Minibinder design against Laceyella 8-oxo-dGTP diphosphatase

Target, 8-oxo-dGTP diphosphatase: MLDVECRYTMCFIKKNDEILLLNREKSAWMGRWNGLGGKIEPGETPLESALREVKEEAGLHLEKMDCRGRLIWILEDGKRGGMHLYWAELPADRTCPTPAKTDEGILDWKPITWILHPENKGMSVNVVKCLPFLLADEKQHLFQLHWRGEELIAFDHAELSD

Starting binder: MSEEEEAFEKLFEEFLEAMRKNKGEKQAEIFRKFLSSLTDKEFFYFVAHHTDYITPPELYDIYFEFLEKRIKKR

A model of the two together, with the target as the first chain:
């Protein structure tokens, strides 16, 4: 088991058959849809960070989110990082209008079938690799993505029991 | 890799062999049979690990039919 400090959060918010995504339009990340989230601030728990980011990025005041484990990236030079994964499901009648322009980019509800389309080039690899497992059950998972530059060369997954 | 994942990968290899030996409408029939045989867990495992397999485009309609069914069950 990797001993990696996870300094980020990524949040999957589902309503009906859609996931709330953010397209961050800065620099090399242009055109890629991601989950909500960001860097954990000093003194925050990962859950506190996730709730804060969702409020800041989408205006959603959630009381809780389910922890779904961690995603670890492992770079060619051996450097590692990671993020805590969170999940929330909204009632069908909960209002969160999109598309919306935010300071960080464009917020939008995207159909899961669009997200998981084999030819979709607009998605973060992190989202596409995690989401199927998060849809399959409510367990915590460990995802490990091995990179060589911008190429994903290996993907490992394990359920975290207990 | 778990015993369940090893069993799935064997099933997937058999599926690939059958697809390679066939063309056209027979490939579609084999793909539909394969997807219909999967549990929800196996199906989403397939999506996460093997999504880049799906070619040619006529297989996309079959894939989305099963994806939509499994998403709606949730």
């Amino acid at each position: 088991m990797l001993d990696v400090e996870c300094r980020y959060t990524m949040c999957f918010i589902k309503k009906n058959d859609e996931i709330l995504l953010l397209n961050r339009e800065k620099s090399a990340w242009m055109g890629r849809w991601n989950g909500l989230g960001g860097k954990i601030e000093p003194g925050e728990t990962p859950l506190e960070s996730a709730l804060r980011e969702v409020k800041e990025e989408a205006g959603l005041h959630l009381e809780k989110m389910d922890c779904r484990g961690r995603l670890i990236w492992i770079l060619e030079d051996g450097k590692r990082g990671g993020m805590h994964l969170y999940w929330a499901e909204l009632p069908a009648d909960r209002t969160c209008p999109t598309p919306a322009k935010t300071d960080e980019g464009i917020l939008d509800w995207k159909p899961i079938t669009w997200i998981l389309h084999p030819e979709n080039k607009g998605m973060s690899v992190n989202v596409v690799k995690c989401l199927p497992f998060l849809l399959a059950d409510e367990k915590q998972h460990l995802f490990q993505l091995h990179w060589r530059g911008e190429e994903l060369i290996a993907f490992d997954h394990a359920e975290l029991s207990d | 890799m778990s015993e369940e994942e090893e069993a799935f990968e064997k099933l997937f290899e058999e599926f690939l062999e059958a697809m390679r030996k066939n063309k056209g409408e027979k490939q579609a029939e084999i793909f539909r049979k394969f997807l219909s045989s999967l549990t929800d867990k196996e199906f989403f495992y397939f999506v996460a690990h093997h999504t880049d397999y799906i070619t040619p485009p006529e297989l996309y309609d079959i894939y989305f039919e099963f994806l939509e069914k499994r998403i709606k069950k949730r």

All structures and binding outcomes here are predicted by computation; none is measured.

1. The first mutant combines Tyr63Leu and Arg74Trp. Binder Tyr63 hydrogen-bonds to the backbone of target Leu116 and rests on Pro118, while the terminal Arg74 bonds to the backbone of target Leu135. The mutant is far inferior to the starting design by the score. It has no reliable predicted placement, perhaps because these hydrogen bonds help position the binder.

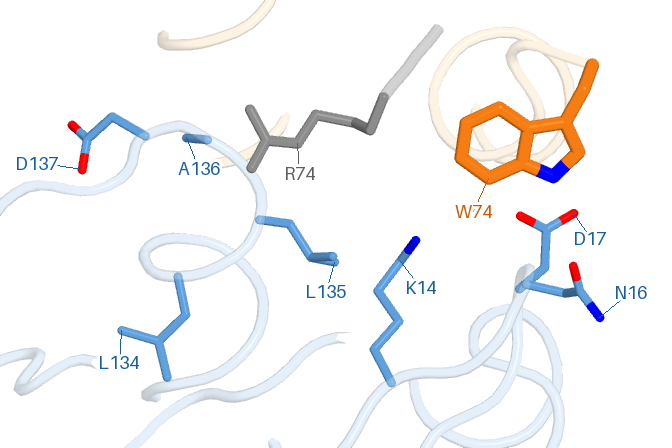
Arg74Trp overlaid on the earlier pose near target Leu135 and Ala136, with the old side chain gray, the new one orange and target residues blue. These views use one predicted model apiece and draw its polar contacts as dashes; the description keeps to bonds found in a majority of the models.

2. Glu5Val, Phe44Leu and Phe64Ile come next. Glu5 grazes target His157, Phe44 covers target Pro132, Leu135 and Ala136, and Phe64 meets target Thr113 and His117. By the score, the result is greatly inferior, with no dependable pose. Leucine may be too small to cover the nonpolar patch under Phe44.

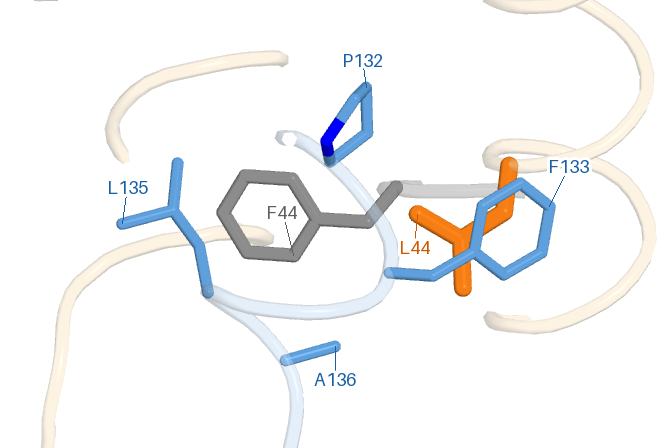
Phe44Leu beside target Pro132, Leu135 and Ala136.

3. This mutant carries Tyr63Phe, Ile71Lys and Lys72Arg. Tyr63 bonds to target Leu116, Ile71 lies against target Asp17 and Ile112, and Lys72 brushes that aspartate. The score ranks it as far inferior, and its position is uncertain. Plausible costs are the missing tyrosine hydroxyl and a charge beside the target's isoleucine.

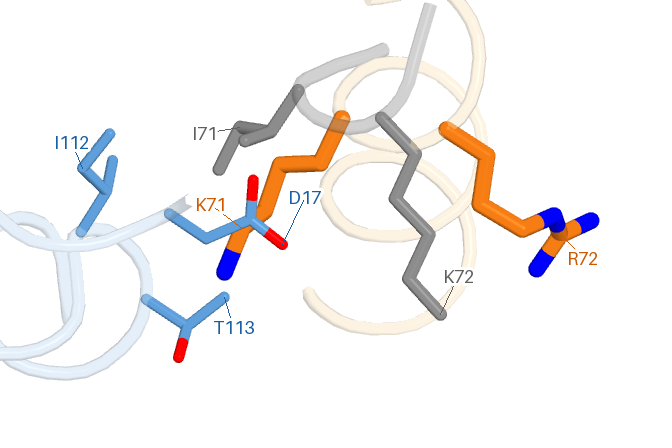
Ile71Lys and Lys72Arg overlaid on the earlier pose near target Asp17 and Ile112.

4. Val47Ala, Ala48Asp and Leu67Met alter helices 3 and 4. Val47 touches target Leu116 and Pro132, and Leu67 touches target Thr113 and Leu116. Ala48 sits against target Pro132 and Phe133, with a backbone hydrogen bond to Lys129. The mutant is inferior by a wide margin and docks unreliably. Aspartate probably suits these nonpolar rings poorly, and alanine offers less packing surface than valine.

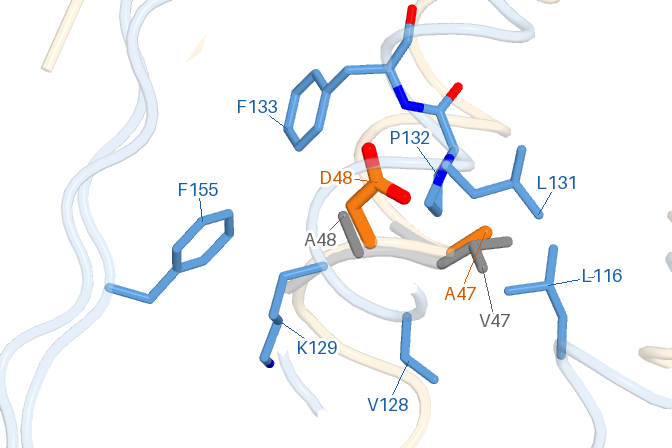
Ala48Asp and Val47Ala overlaid on the earlier pose near target Leu116, Pro132 and Phe133.

5. The edits are Lys41Arg, Ala48Phe and Lys72Met. Lys41 forms a salt bridge with target Glu159, near the like charge of target Lys139. Ala48 adjoins target Phe133, and Lys72 skims target Asp17. The outcome is far inferior by the score. No clear pose emerges, possibly because a phenyl ring cannot fit where alanine does.

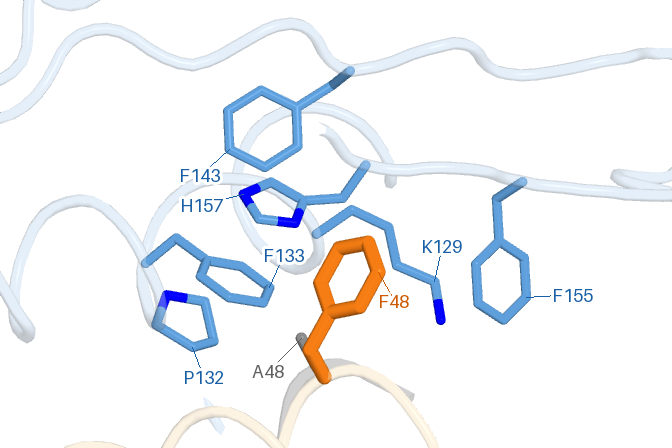
Ala48Phe among target Lys129, Pro132 and Phe133.

6. Val47Leu, His49Leu and Ile71Thr replace residues that contact target Leu116 and Pro132, Phe155, and Asp17 and Ile112, respectively. This mutant scores as greatly inferior and lacks a trustworthy placement. Leucine might crowd position 47, or threonine be too polar at 71, but the effects cannot be separated.

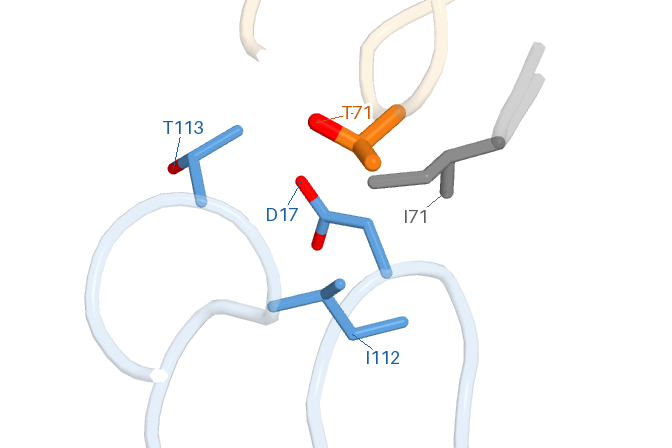
Ile71Thr beside target Asp17 and Ile112.

7. Ala48Ser, Ile71Val and Arg74Gln change the residues facing target Phe133, Ile112 and the Leu135 backbone, respectively. By the score, the mutant is much inferior. Its docking is unresolved; a hydroxyl in the snug site at 48, or a shorter, uncharged side chain at 74, may be responsible.

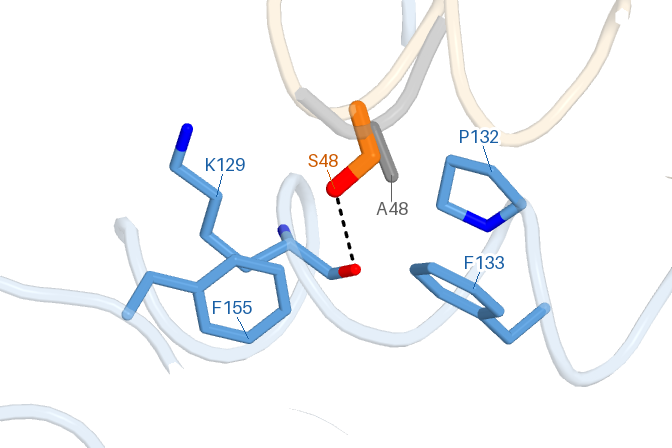
Ala48Ser near target Pro132 and Phe133.

8. Phe44Glu and Ala48Ser alter residues that share target Pro132, while Arg74Asn alters the partner of target Leu135. The mutant proves far inferior, with no settled binding mode. Polar groups on this hydrophobic patch would probably shed water without gaining partners in return.

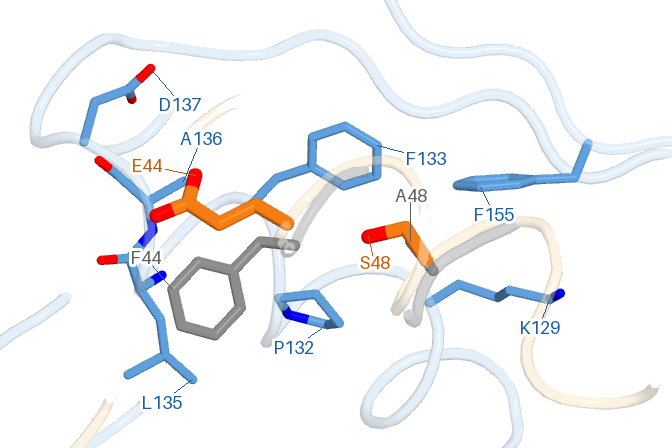
Ala48Ser and Phe44Glu overlaid on the earlier pose near target Pro132, Phe133 and Ala136.

9. Ala48Glu is paired with Ile71Ser. The original residues make nonpolar contact with target Pro132 and Phe133, and with target Ile112, respectively. The pair is markedly inferior by the score, and the binder cannot be placed with confidence. Glutamate likely brings both excess bulk and charge to position 48.

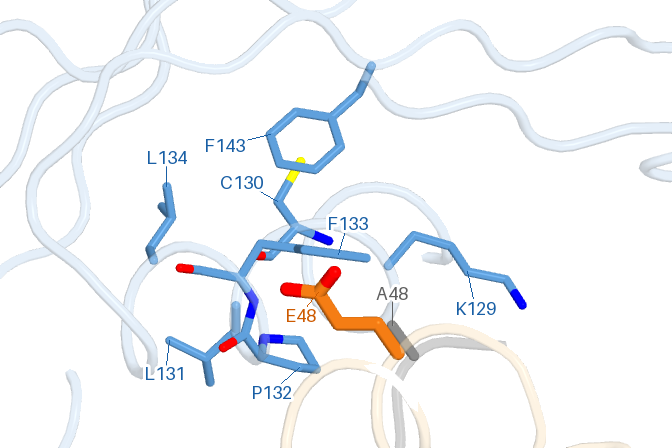
Ala48Glu overlaid on the earlier pose near target Lys129, Pro132 and Phe133.

10. Lys41Glu, Phe44Asn and Tyr63Trp affect the salt bridge to target Glu159, the cover over target Pro132 and the bond to target Leu116. The score is far inferior and the pose indeterminate. Glutamate could repel the target's carboxylate, while asparagine and tryptophan may poorly match the sites of the rings they replace.

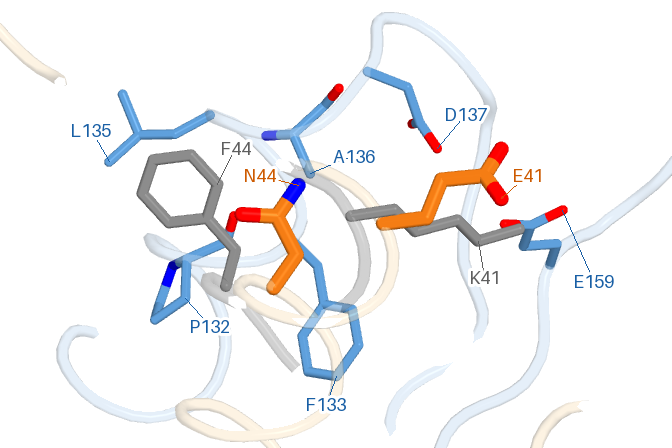
Phe44Asn and Lys41Glu overlaid on the earlier pose near target Pro132, Leu135 and Glu159.

11. Tyr63Lys and Arg74Glu replace the residues bonded to the backbone of target Leu116 and Leu135. This mutant is far inferior by the score, without a credible pose. Glutamate cannot donate a hydrogen bond to a backbone carbonyl, and flexible lysine is probably a poor substitute for a ring on target Pro118.

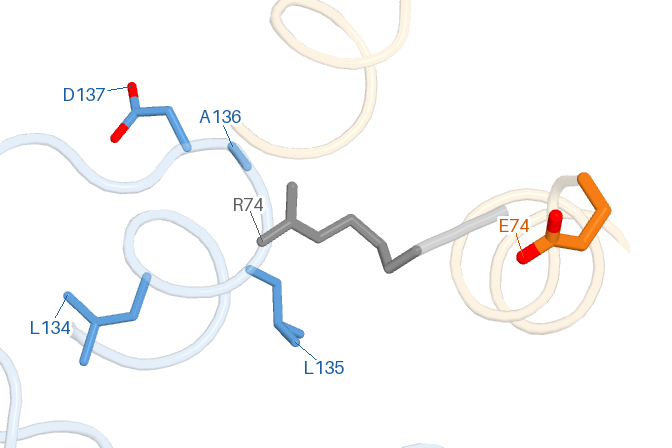
Arg74Glu overlaid on the earlier pose near target Leu135 and Asp137.

12. Tyr60Ile and Phe64Leu both lie in helix 4. Tyr60 contacts target His117, Pro118 and Glu119, hydrogen-bonding to the last, and Phe64 contacts target Thr113 and His117. The mutant is far superior by the score and becomes the running best. Ile60 still touches target His117 and Glu119, and Leu64 keeps His117, but the hydrogen bond goes and binder Glu68 loosens from target Thr113. These reduced contacts do not explain the gain, though smaller aliphatic side chains may let the helix seat more comfortably.

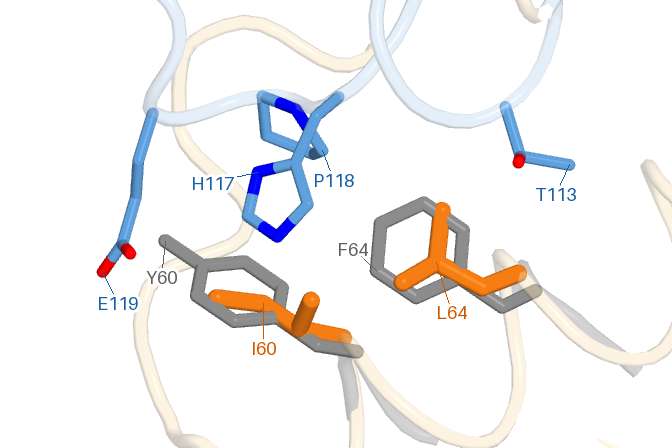
Tyr60Ile and Phe64Leu facing target Thr113, His117, Pro118 and Glu119.

13. Lys41Val, Tyr63Phe and Ile71Tyr are applied to the new running best, where the old residues engage target Glu159, Leu116 and Pro118, and Asp17 and Ile112, respectively. The result is greatly inferior by the score. Val41 has no stable partner, Phe63 keeps target Pro118 but loses its hydrogen bond, and Tyr71 extends to target Leu135. Binder Arg74 loses its bond to that leucine, and Ala48 trades target Pro132 for Phe155. The lost backbone bonds may let the binder slip.

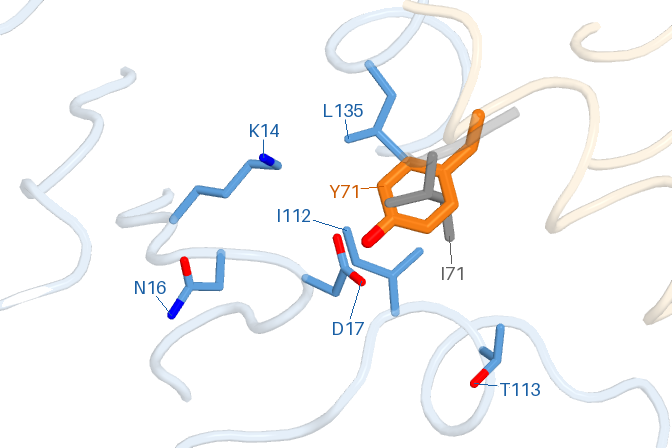
Ile71Tyr near target Asp17, Ile112 and Leu135.

14. This mutant has Ile54Val, Pro56Ser and Glu68Leu. In the loop, Ile54 touches target Pro118 and Pro56 has no lasting contact; on helix 4, Glu68 only grazes target Thr113. Superior by the score, it becomes the running best. Val54 retains the proline contact, which Ile60 now shares, and Ser56 stays free of the target. Leu68 settles against target Thr113, whose methyl group may favor leucine over a carboxylate.

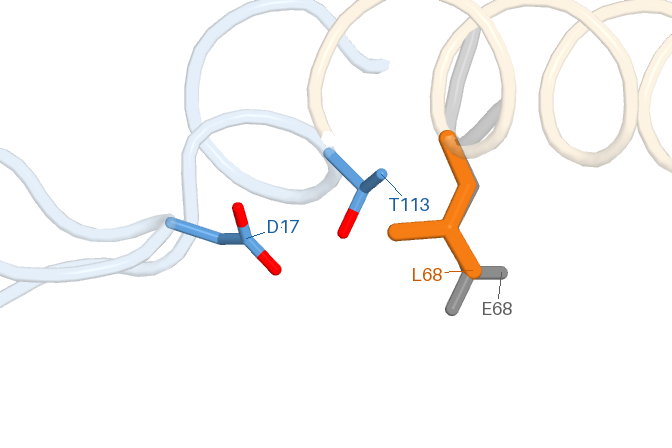
Glu68Leu near target Thr113 and Asp17.

15. Glu5Gln, Tyr63Arg and Leu68Ala follow. Glu5 brushes target His157, Tyr63 holds target Leu116 and Pro118, and Leu68 rests on target Thr113. By the score, the mutant is far inferior to the running best. Gln5 remains marginal, Arg63 loses the hydrogen bond and scarcely meets the proline, and Ala68 hardly reaches the threonine. Weaker anchoring of helix 4 is the likely cause.

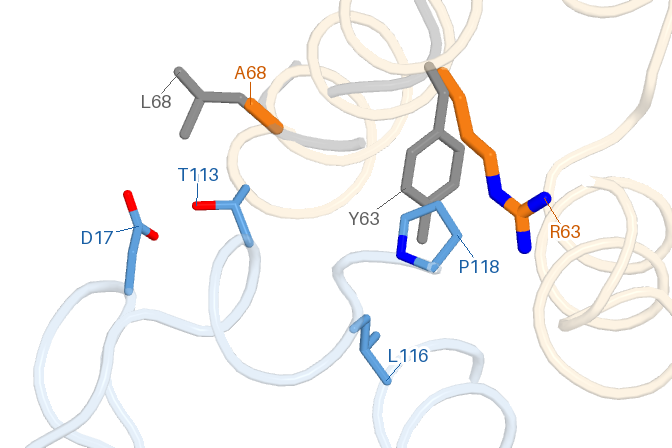
Tyr63Arg and Leu68Ala facing target Thr113, Leu116 and Pro118.

16. Lys41Asn and Ile71Val alter the salt bridge to target Glu159 and the contact with target Asp17 and Ile112. The mutant scores about level with the running best and is not kept. Asn41 only skims target Ala136 and Asp137, while Val71 preserves the isoleucine's contacts. The salt bridge thus seems dispensable here, and valine adequate at 71, which suggests that the other edits hurt mutant 7.

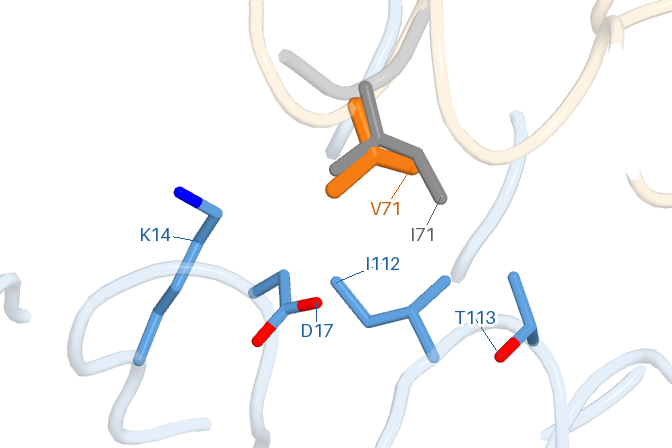
Ile71Val beside target Asp17 and Ile112.

17. The edits are His49Met, Thr51Ala and Lys72Arg. In the running best, His49 touches target Phe155, Thr51 touches target Pro118, and Lys72 forms a salt bridge with target Asp17. The mutant is superior by the score and is kept. Met49 and Arg72 retain their partners, while Ala51 makes only faint contact with the proline. Flexible, nonpolar methionine may fit the phenyl ring better, but the contacts alone do not explain the gain.

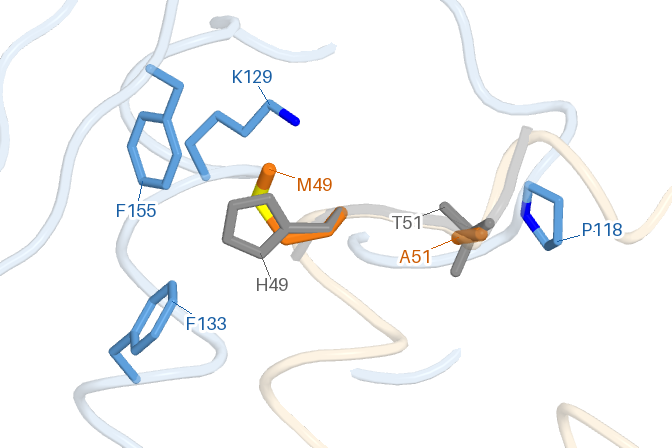
His49Met and Thr51Ala near target Phe155 and Pro118.

The overall best is mutant 17, which also carries the edits of mutants 12 and 14. It is far superior to the start by the score, with a confidently predicted interface.

Final binder: MSEEEEAFEKLFEEFLEAMRKNKGEKQAEIFRKFLSSLTDKEFFYFVAMHADYVTSPELIDIYLEFLLKRIRKR

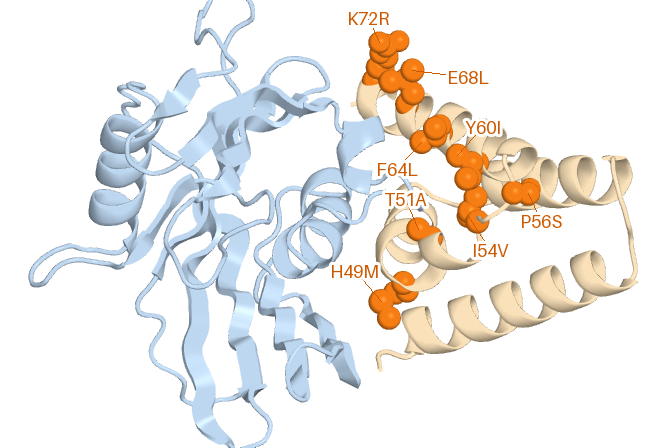
The final complex, with the target pale blue, the binder pale orange and side chains that differ from the start as orange spheres.

The predictions favor a largely hydrophobic face on binder helices 3 and 4, although no edit is tested alone. The target's patch of Pro132, Phe133, Leu135 and Ala136 takes aromatic Phe44 and Tyr45, compact Val47 and tiny Ala48, with Met49 on neighboring target Phe155. The target's stretch from Ile112 to Glu119 takes aliphatic residues: Val54, Ile60, Leu64, Leu67, Leu68, and isoleucine or valine at 71.

Among polar contacts, the predictions favor keeping Tyr63 and Arg74 bonded to the target backbone, and a basic residue at 72 opposite target Asp17. The salt bridge from Lys41 appears optional. They disfavor polar or bulky residues at 48, loss of the ring at 44, and replacement of Tyr63 or Arg74; every mutant with such an edit is far inferior by the score.